# Substitutions in a minibinder against a Hyphomicrobiales transcriptional regulator

The target was a transcriptional regulator from Hyphomicrobiales, possibly a single domain of it: MVAMSDSDLSSEAKCGEVLRDYLASVDKTMLERLVIDAIREHRCLLESDQLLHEEWQRAATSPSVPQEHAEALRAHCLDRQQATAAQQEVLSYMLNLLGYIPNVPTD

The starting design was a 94-residue minibinder: NFSKEEQARLLIKFVITVIKYAGKLKKIRELVESGGAISKEEAKKRLEALLAAQNKALDGFKDPAKKTDEEVKQIMKEQGDFLANLIKDLIASQ

Structure prediction before any mutation:
Amino acid sequence: MVAMSDSDLSSEAKCGEVLRDYLASVDKTMLERLVIDAIREHRCLLESDQLLHEEWQRAATSPSVPQEHAEALRAHCLDRQQATAAQQEVLSYMLNLLGYIPNVPTD
Amino acid sequence: NFSKEEQARLLIKFVITVIKYAGKLKKIRELVESGGAISKEEAKKRLEALLAAQNKALDGFKDPAKKTDEEVKQIMKEQGDFLANLIKDLIASQ
Repeated sequence: MVAMSDSDLSSEAKCGEVLRDYLASVDKTMLERLVIDAIREHRCLLESDQLLHEEWQRAATSPSVPQEHAEALRAHCLDRQQATAAQQEVLSYMLNLLGYIPNVPTD
Repeated sequence: NFSKEEQARLLIKFVITVIKYAGKLKKIRELVESGGAISKEEAKKRLEALLAAQNKALDGFKDPAKKTDEEVKQIMKEQGDFLANLIKDLIASQ
């Protein structure tokens, strides 16, 4: 009988290997474009997360805002931060594979 | 022609999604171990089914040049829907 490990979330490690193997098969020019796009997306995510955090802070300190609304905003902030952290982890994999940080002009 | 760059972008989005939900699955695993509303056995079965489906989807990305854009999008949708439903069910039964 196969021992039922809690399937250990090893899917995350397998995801990384699949992505790394695929990206190792592309040329450096394409990998650099993908990294540049991921860096731009990361900047947008951080900016958007900051704006949402500020909205939550205003709601949490305003006596006229129902607590349920402030709690929903906090939950949304946390969910967005989880998505940003996941994107950042993938960007780190891609940068490690590329081997350098490309120059990415700001908009 | 479904380009290699387009395949890479879809795979990147899929992996980001899996990583995000891995954090949520860790919290759900902790709740199951602490004795939530559903039985530990049932929760483990649901988590194992989810992880098996994720591994099957990842196997599909091992040969991305053999996949159409629509097949990749469908795989991503199925896994996202499965994760969302599992989490909703676990929360609802606490």

The site was mostly helical, and the binder met it chiefly through helix 1. Its middle was nonpolar, formed by target Cys15, Val18, Leu19, Tyr22, Leu34, Val90 and Met94. Charged target residues flanked it, with Arg33 and Asp37 near the start of the binder's helix and Glu12, Asp79 and Glu89 farther along.

All structures were computed, and every verdict on binding came from a prediction about the interface, never from a measurement. Each mutant was made from the working design, meaning the best so far, and compared with it. Substitutions always refer to the binder.

## p.Leu58Val

Leu58, in helix 2, lay against target Lys14, Cys15 and Val18. Shortening it to valine made no appreciable predicted difference, and the starting design stayed. Valine reached the same residues, so leucine's extra length appeared unnecessary.

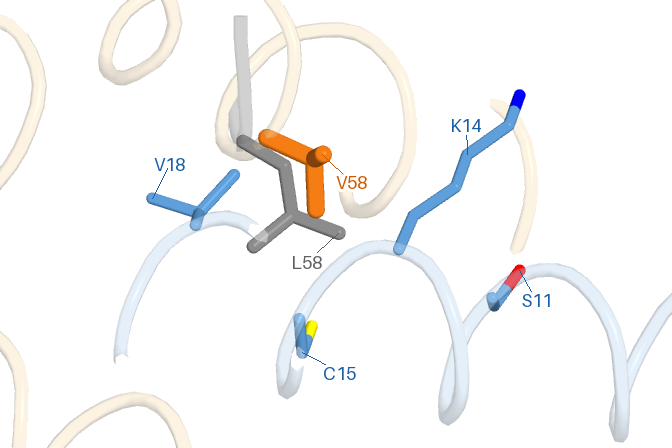
p.Leu58Val beside target Ser11, Lys14, Cys15 and Val18, with the old side chain in gray, the new one in orange and target residues in blue. Here and below, any dashes link polar atoms that lie close in one sampled model; the text counts only contacts that most of the models share.

## p.Leu11Ile, p.Ile12Trp and p.Asn55Gln

Binder Leu11 touched target Val18, Leu19 and Tyr22, Ile12 touched target Met94, and Asn55 hydrogen-bonded to target Ser11. Together the substitutions were predicted to destabilize the complex severely and were dropped. The mutant could not be placed reliably on the target. Tryptophan may have been too bulky for the nonpolar middle, but its effect was not separated from the others.

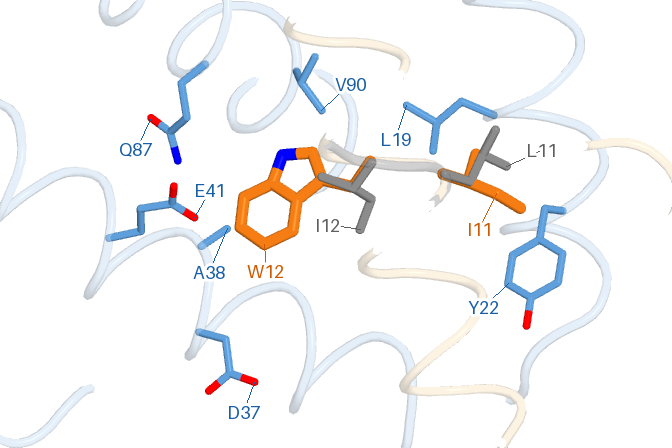
p.Ile12Trp and p.Leu11Ile with target Leu19, Tyr22, Gln87, Val90 and nearby residues.

## p.Lys20Tyr

Binder Lys20 formed a salt bridge with target Asp79 and rested against Gln82 and Ala83. Tyrosine brought a predicted gain and entered the working design. It hydrogen-bonded to Asp79 and kept the other contacts. Its ring probably covered this surface better than a flexible lysine, while its hydroxyl still gave the carboxylate a partner.

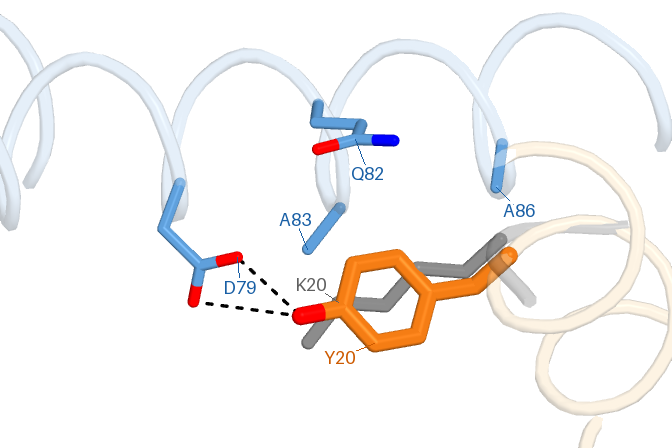
p.Lys20Tyr with target Asp79, Gln82, Ala83 and Ala86.

## p.Tyr21Phe

Binder Tyr21, in helix 1, had no lasting contact with the target. Removing its hydroxyl was predicted to stabilize the complex greatly, and the substitution was carried forward.

Phe21 did not touch the target either, but the binder settled differently. Binder Ile12 reached target Leu19, and Glu71 and Val72 of helix 3 met target Tyr22, which lost its backbone hydrogen bond with binder Lys4 and its contact with Ala8. The benefit was presumably indirect, perhaps through altered packing among the binder's helices.

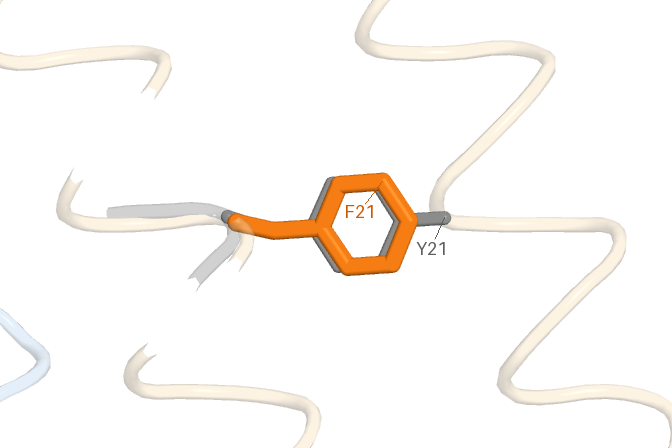
p.Tyr21Phe, with no target residue close enough to be drawn.

## p.Lys4Gln, p.Arg9Leu and p.Tyr20Leu

Binder Lys4 touched target Tyr22, Val26 and Met30 and hydrogen-bonded to Ser25. Arg9 lay against target Leu34 and paired with Asp37, while Tyr20 engaged target Asp79, Gln82 and Ala83. The combination was a predicted loss and was set aside.

The binder shifted, and Gln4 touched target Val26 and made a backbone hydrogen bond with Tyr22. The leucines kept their other contacts but no longer engaged target Asp37 or Asp79. Leaving those acids without these polar partners was a plausible cost, though no single substitution could be blamed.

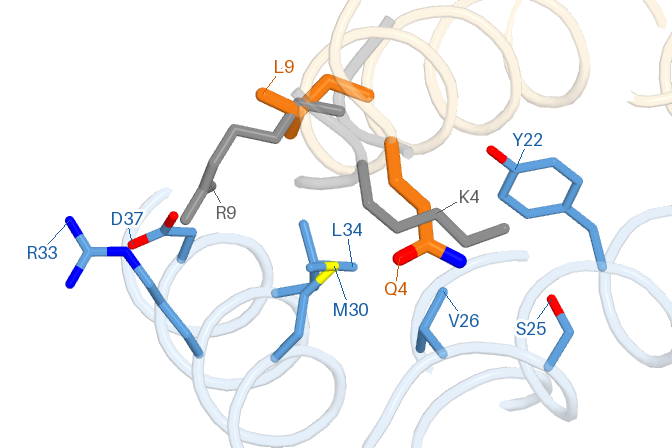
p.Lys4Gln and p.Arg9Leu with target Tyr22, Ser25, Val26, Met30, Arg33, Leu34 and Asp37.

## p.Glu5Arg, p.Arg29Ala and p.Leu83Gln

Binder Glu5 touched target Met30 and formed a salt bridge with Arg33. Arg29 had no persistent contact at this stage, and Leu83 only grazed target Ser11. This mutant was expected to hurt binding badly, so the working design stood.

Arg5 paired with target Asp37 but sat close to the like charge of Arg33. Ala29 touched target Met4, Gln83 made no stable contact, and in the shifted pose binder Ile12 left target Leu19. Charge repulsion may have contributed, as may a polar residue at position 83 disturbing the binder's own packing.

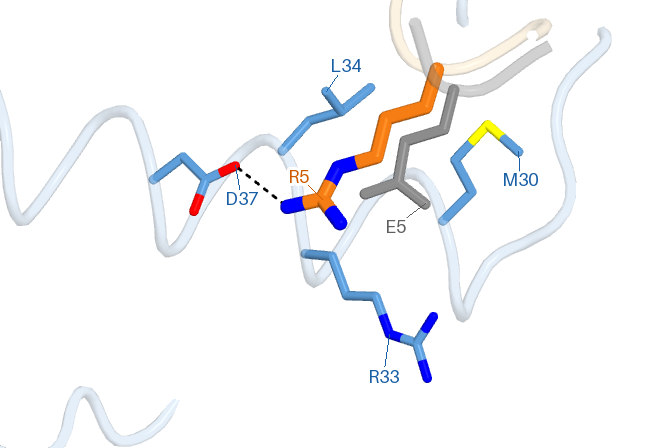
p.Glu5Arg with target Met30, Arg33, Leu34 and Asp37.

## p.Leu25His, p.Lys27Gln and p.Gln54Phe

Binder Leu25 and Gln54 had no regular target partners in the working design, and Lys27 just brushed target Gln82. The set was predicted to stabilize the complex, and all three substitutions were kept.

His25 hydrogen-bonded to target Asp8 and Gln27 to target Gln82, while Phe54 stayed off the target. The added bonds at the polar rim offered a likely explanation, although this mutant alone could not apportion the credit.

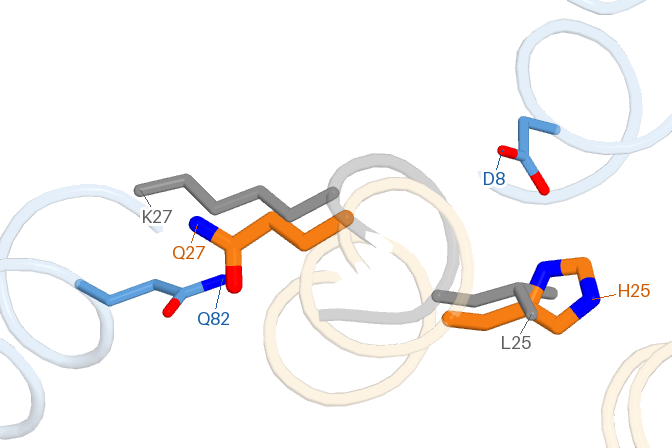
p.Lys27Gln and p.Leu25His with target Asp8 and Gln82.

## p.Leu86Met

Leu86, in the binder's helix 3, rested on target Ser7. With methionine, predicted binding was essentially unchanged, and leucine was retained. The contact moved to target Ser11, apparently an even trade between small polar neighbors.

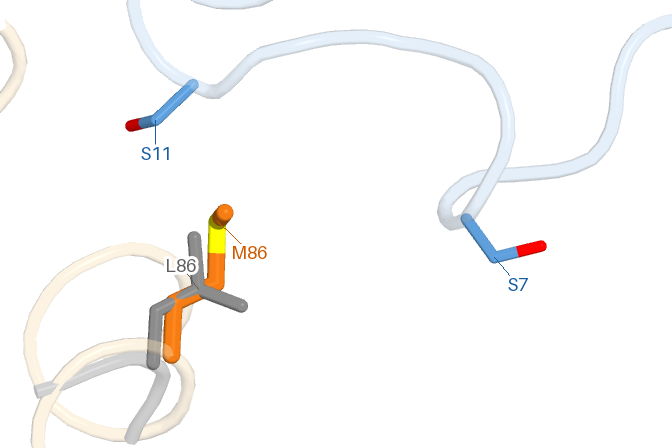
p.Leu86Met with target Ser7 and Ser11.

## p.Glu5Gln

Binder Glu5 lay against target Met30 and paired with Arg33. Its neutral counterpart gave neither a predicted gain nor a loss and was not adopted. Gln5 kept the Met30 contact and hydrogen-bonded to Arg33, suggesting that the negative charge was dispensable.

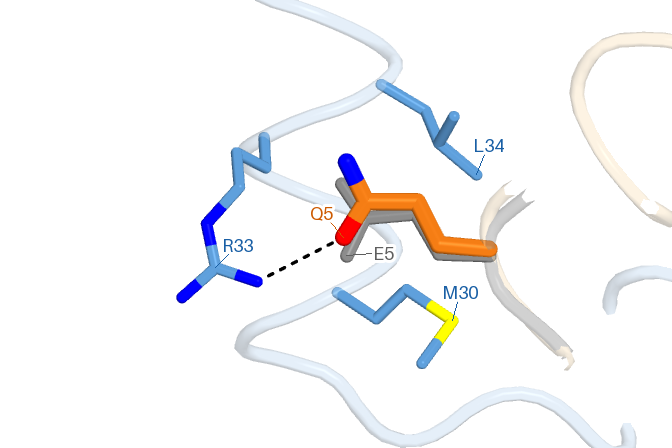
p.Glu5Gln with target Met30, Arg33 and Leu34.

## p.Glu33Ala

Binder Glu33 made no sustained contact with the target. Trimming it to alanine was expected neither to help nor to hurt, and the working design stayed. Alanine also lacked a partner, as would be expected for a position outside the interface.

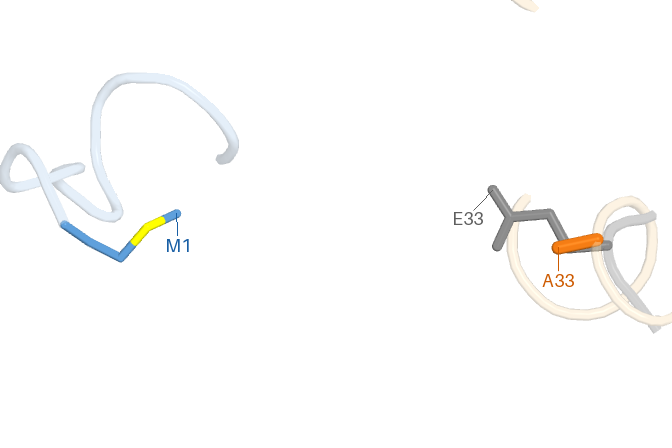
p.Glu33Ala with target Met1.

## p.Ile12Val

Binder Ile12 now sat against target Leu34 and Met94. Valine left the predicted stability of the complex about level and was not kept. It still touched Met94 but no longer Leu34, so a slightly smaller nonpolar side chain seemed sufficient.

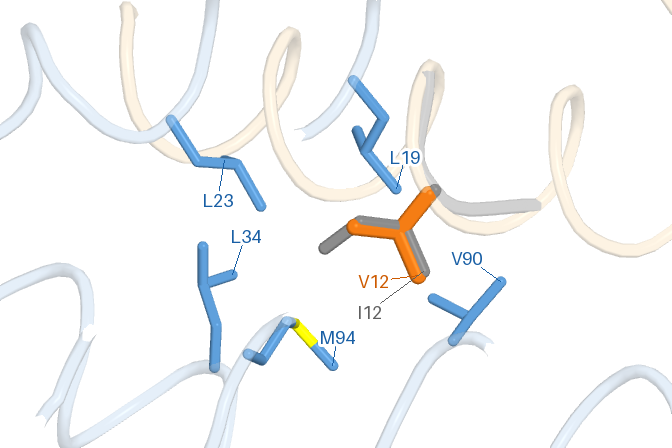
p.Ile12Val with target Leu19, Leu23, Leu34, Val90 and Met94.

## p.Leu11Met

Binder Leu11 contacted target Leu19 and Tyr22. Methionine was predicted to serve about equally well, so leucine remained. The contacts were the same, probably because the two side chains are similar in size and both nonpolar.

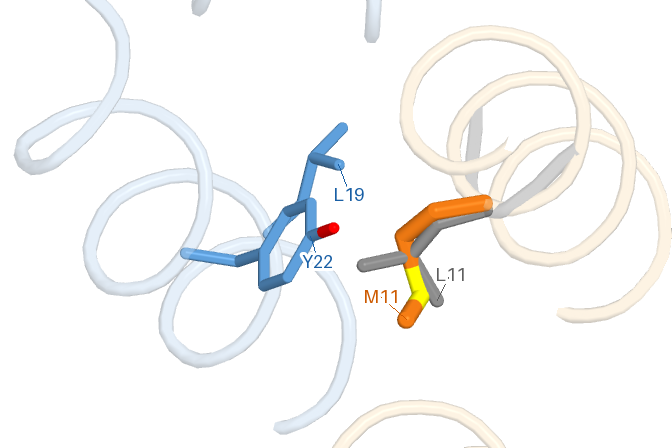
p.Leu11Met with target Leu19 and Tyr22.

## p.Glu33Gln

Binder Glu33, still without a consistent target partner, was changed to its amide. The predicted effect was negligible, and the substitution was left out. Like alanine, glutamine made no lasting contact, indicating that neither charge nor length mattered much here.

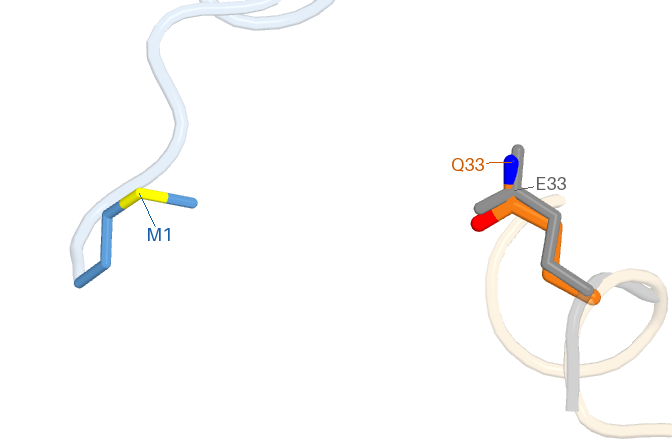
p.Glu33Gln with target Met1.

## p.Gln7Phe, p.Arg29Lys and p.Glu71Asp

Binder Gln7 skimmed target Tyr22, and Glu71 lay against it. Arg29 by now rested on target Asp8 and formed a salt bridge with it. The mutant was predicted to destabilize the complex and was discarded.

Phe7 settled against target Tyr22, but binder Asp71 and Val72 were out of contact with that ring, and Lys29 did not hold target Asp8. Both charge-preserving substitutions shortened a side chain, so lost reach may have mattered. Phe7 could also have crowded helix 3 away.

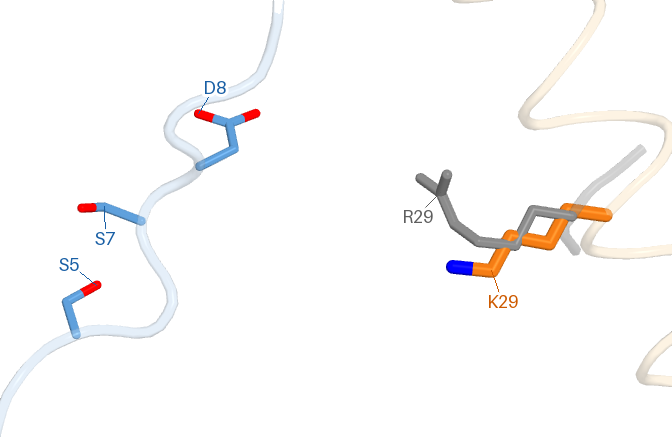
p.Arg29Lys with target Ser5, Ser7 and Asp8.

## p.Glu5Ile

Isoleucine replaced binder Glu5, the partner of target Met30 and Arg33. Predicted binding stayed much the same, and glutamate was retained. Ile5 touched target Met30, Arg33 and Leu34, while binder Arg9 lost Leu34. Nonpolar contact may have compensated for the missing salt bridge.

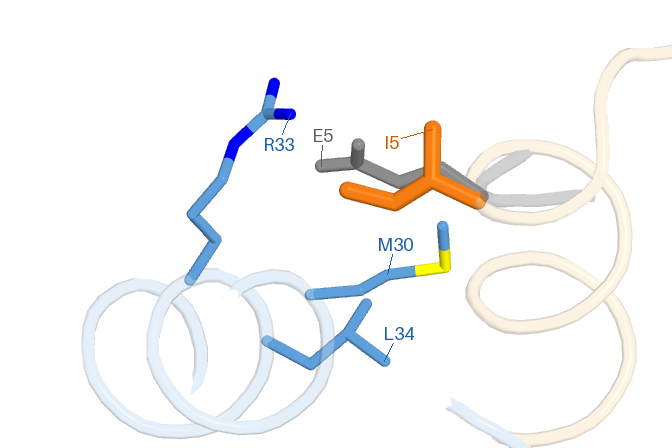
p.Glu5Ile with target Met30, Arg33 and Leu34.

## p.Gln27Ser

Binder Gln27 hydrogen-bonded to target Gln82. Serine produced a large predicted loss and was rejected. It made only glancing contact with Gln82, presumably being too short to keep the bond. Far away, target Tyr22 also lost binder Glu71 and regained Lys4, Gln7 and Ala8 as in the starting design. Gln27 may therefore have helped set the binder's position as well.

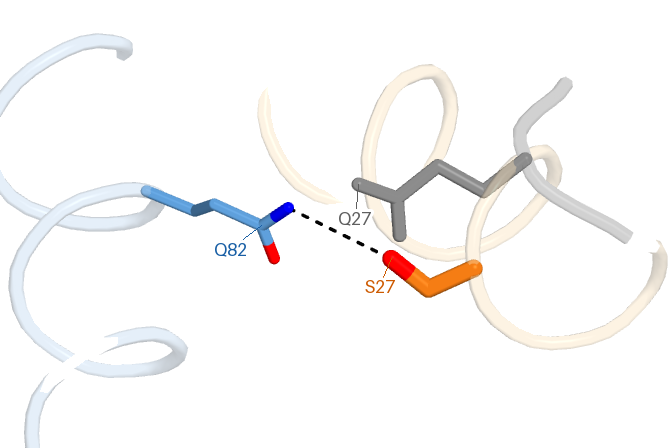
p.Gln27Ser with target Gln82.

## p.Glu5Asp, p.Ile16Val and p.Val72Ile

Binder Glu5 engaged target Met30 and Arg33, Ile16 lay on target Ala86, Gln87 and Val90, and Val72 touched target Tyr22. The combination was predicted to be roughly neutral and was not carried forward. Each new residue kept its predecessor's contacts, including the salt bridge, suggesting tolerance of small size changes when chemistry was conserved.

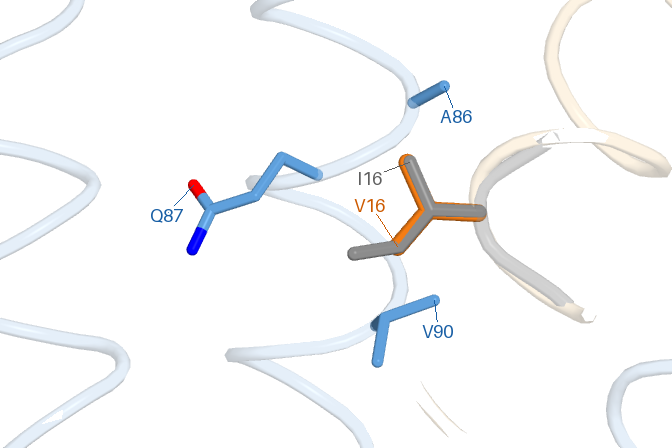
p.Ile16Val with target Ala86, Gln87 and Val90.

## p.Ile12Lys, p.Ile16Met and p.Gln79Val

Binder Ile12 touched target Leu34 and Met94, Ile16 touched target Ala86, Gln87 and Val90, and Gln79 touched target Cys15. A large predicted loss followed, and the working design was unchanged. No dependable pose emerged, so new contacts could not be assigned. Burying lysine's charge among nonpolar residues was the likeliest problem, but that substitution was not tested alone.

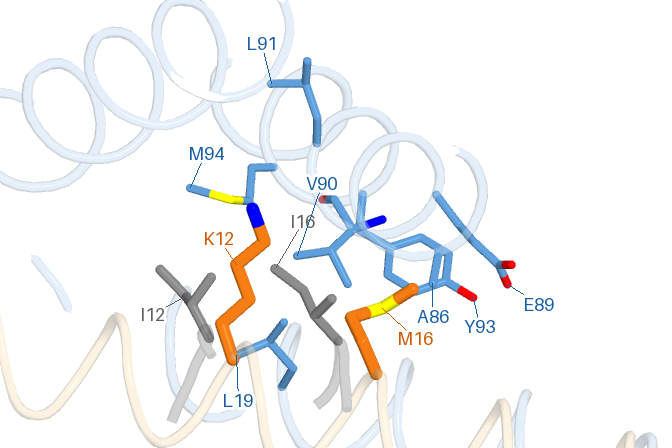
p.Ile12Lys and p.Ile16Met laid onto the earlier design's pose, with target Leu19, Ala86, Val90, Met94 and nearby residues.

## p.Val15Met, p.Gly23Arg and p.Leu86Asn

Binder Val15 contacted target Cys15 and Leu19, Gly23 was marginally in touch with target Gln82, and Leu86 rested on target Ser7. Overall, the mutant was expected to bind about as well as the working design, which was kept.

Met15 additionally reached target Val18, Arg23 formed salt bridges with target Glu12 and Glu89, and Asn86 hydrogen-bonded to target Ser11. Losses elsewhere, including binder Ile19 with target Glu89 and binder Gln79 with target Cys15, may have offset these additions.

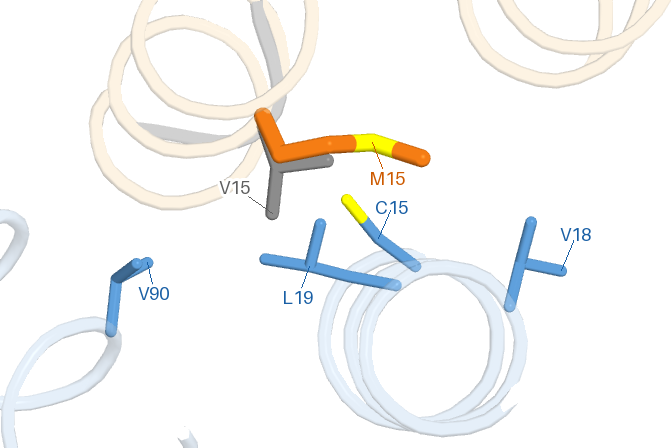
p.Val15Met with target Cys15, Val18, Leu19 and Val90.

## The best design

The best design carried p.Lys20Tyr, p.Tyr21Phe, p.Leu25His, p.Lys27Gln and p.Gln54Phe. Its interface was modelled with confidence and represented a large predicted gain over the start.

Its sequence was: NFSKEEQARLLIKFVITVIYFAGKHKQIRELVESGGAISKEEAKKRLEALLAAFNKALDGFKDPAKKTDEEVKQIMKEQGDFLANLIKDLIASQ

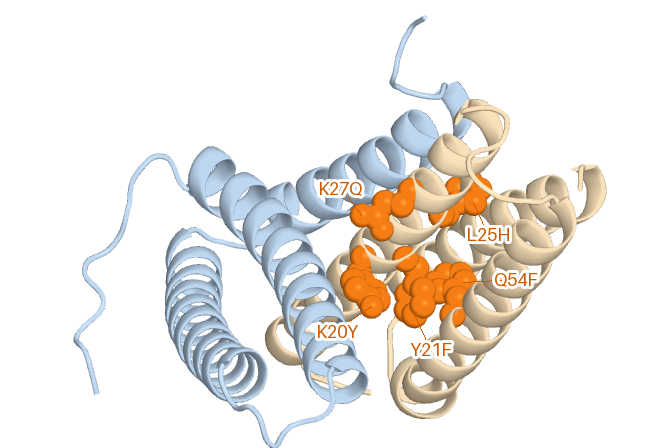
The whole final complex, with the target in pale blue, the binder in pale orange and side chains that differ from the start as orange spheres.

## What the predictions favored

The predictions favored a nonpolar face on helix 1, with binder Leu11, Ile12, Val15 and Ile16 covering target Leu19, Tyr22, Leu34, Val90 and Met94. Modest aliphatic changes were tolerated, whereas mutants containing tryptophan or lysine at position 12 lost a reliable pose. Helix 3 added cover, notably through binder Glu71 and Val72 on target Tyr22.

At the rim, the predictions preferred polar side chains long enough to reach their partners. The best-supported were binder Tyr20 at target Asp79 and binder Gln27 at target Gln82, where serine was costly. Binder Arg9 at target Asp37, and His25 and Arg29 at target Asp8, also appeared useful, though they were changed only in combinations. Binder position 5 accepted acidic, amide or nonpolar side chains, but arginine beside target Arg33 looked best avoided. Behind the interface, phenylalanine was strongly favored over tyrosine at binder position 21, despite making no lasting contact with the target.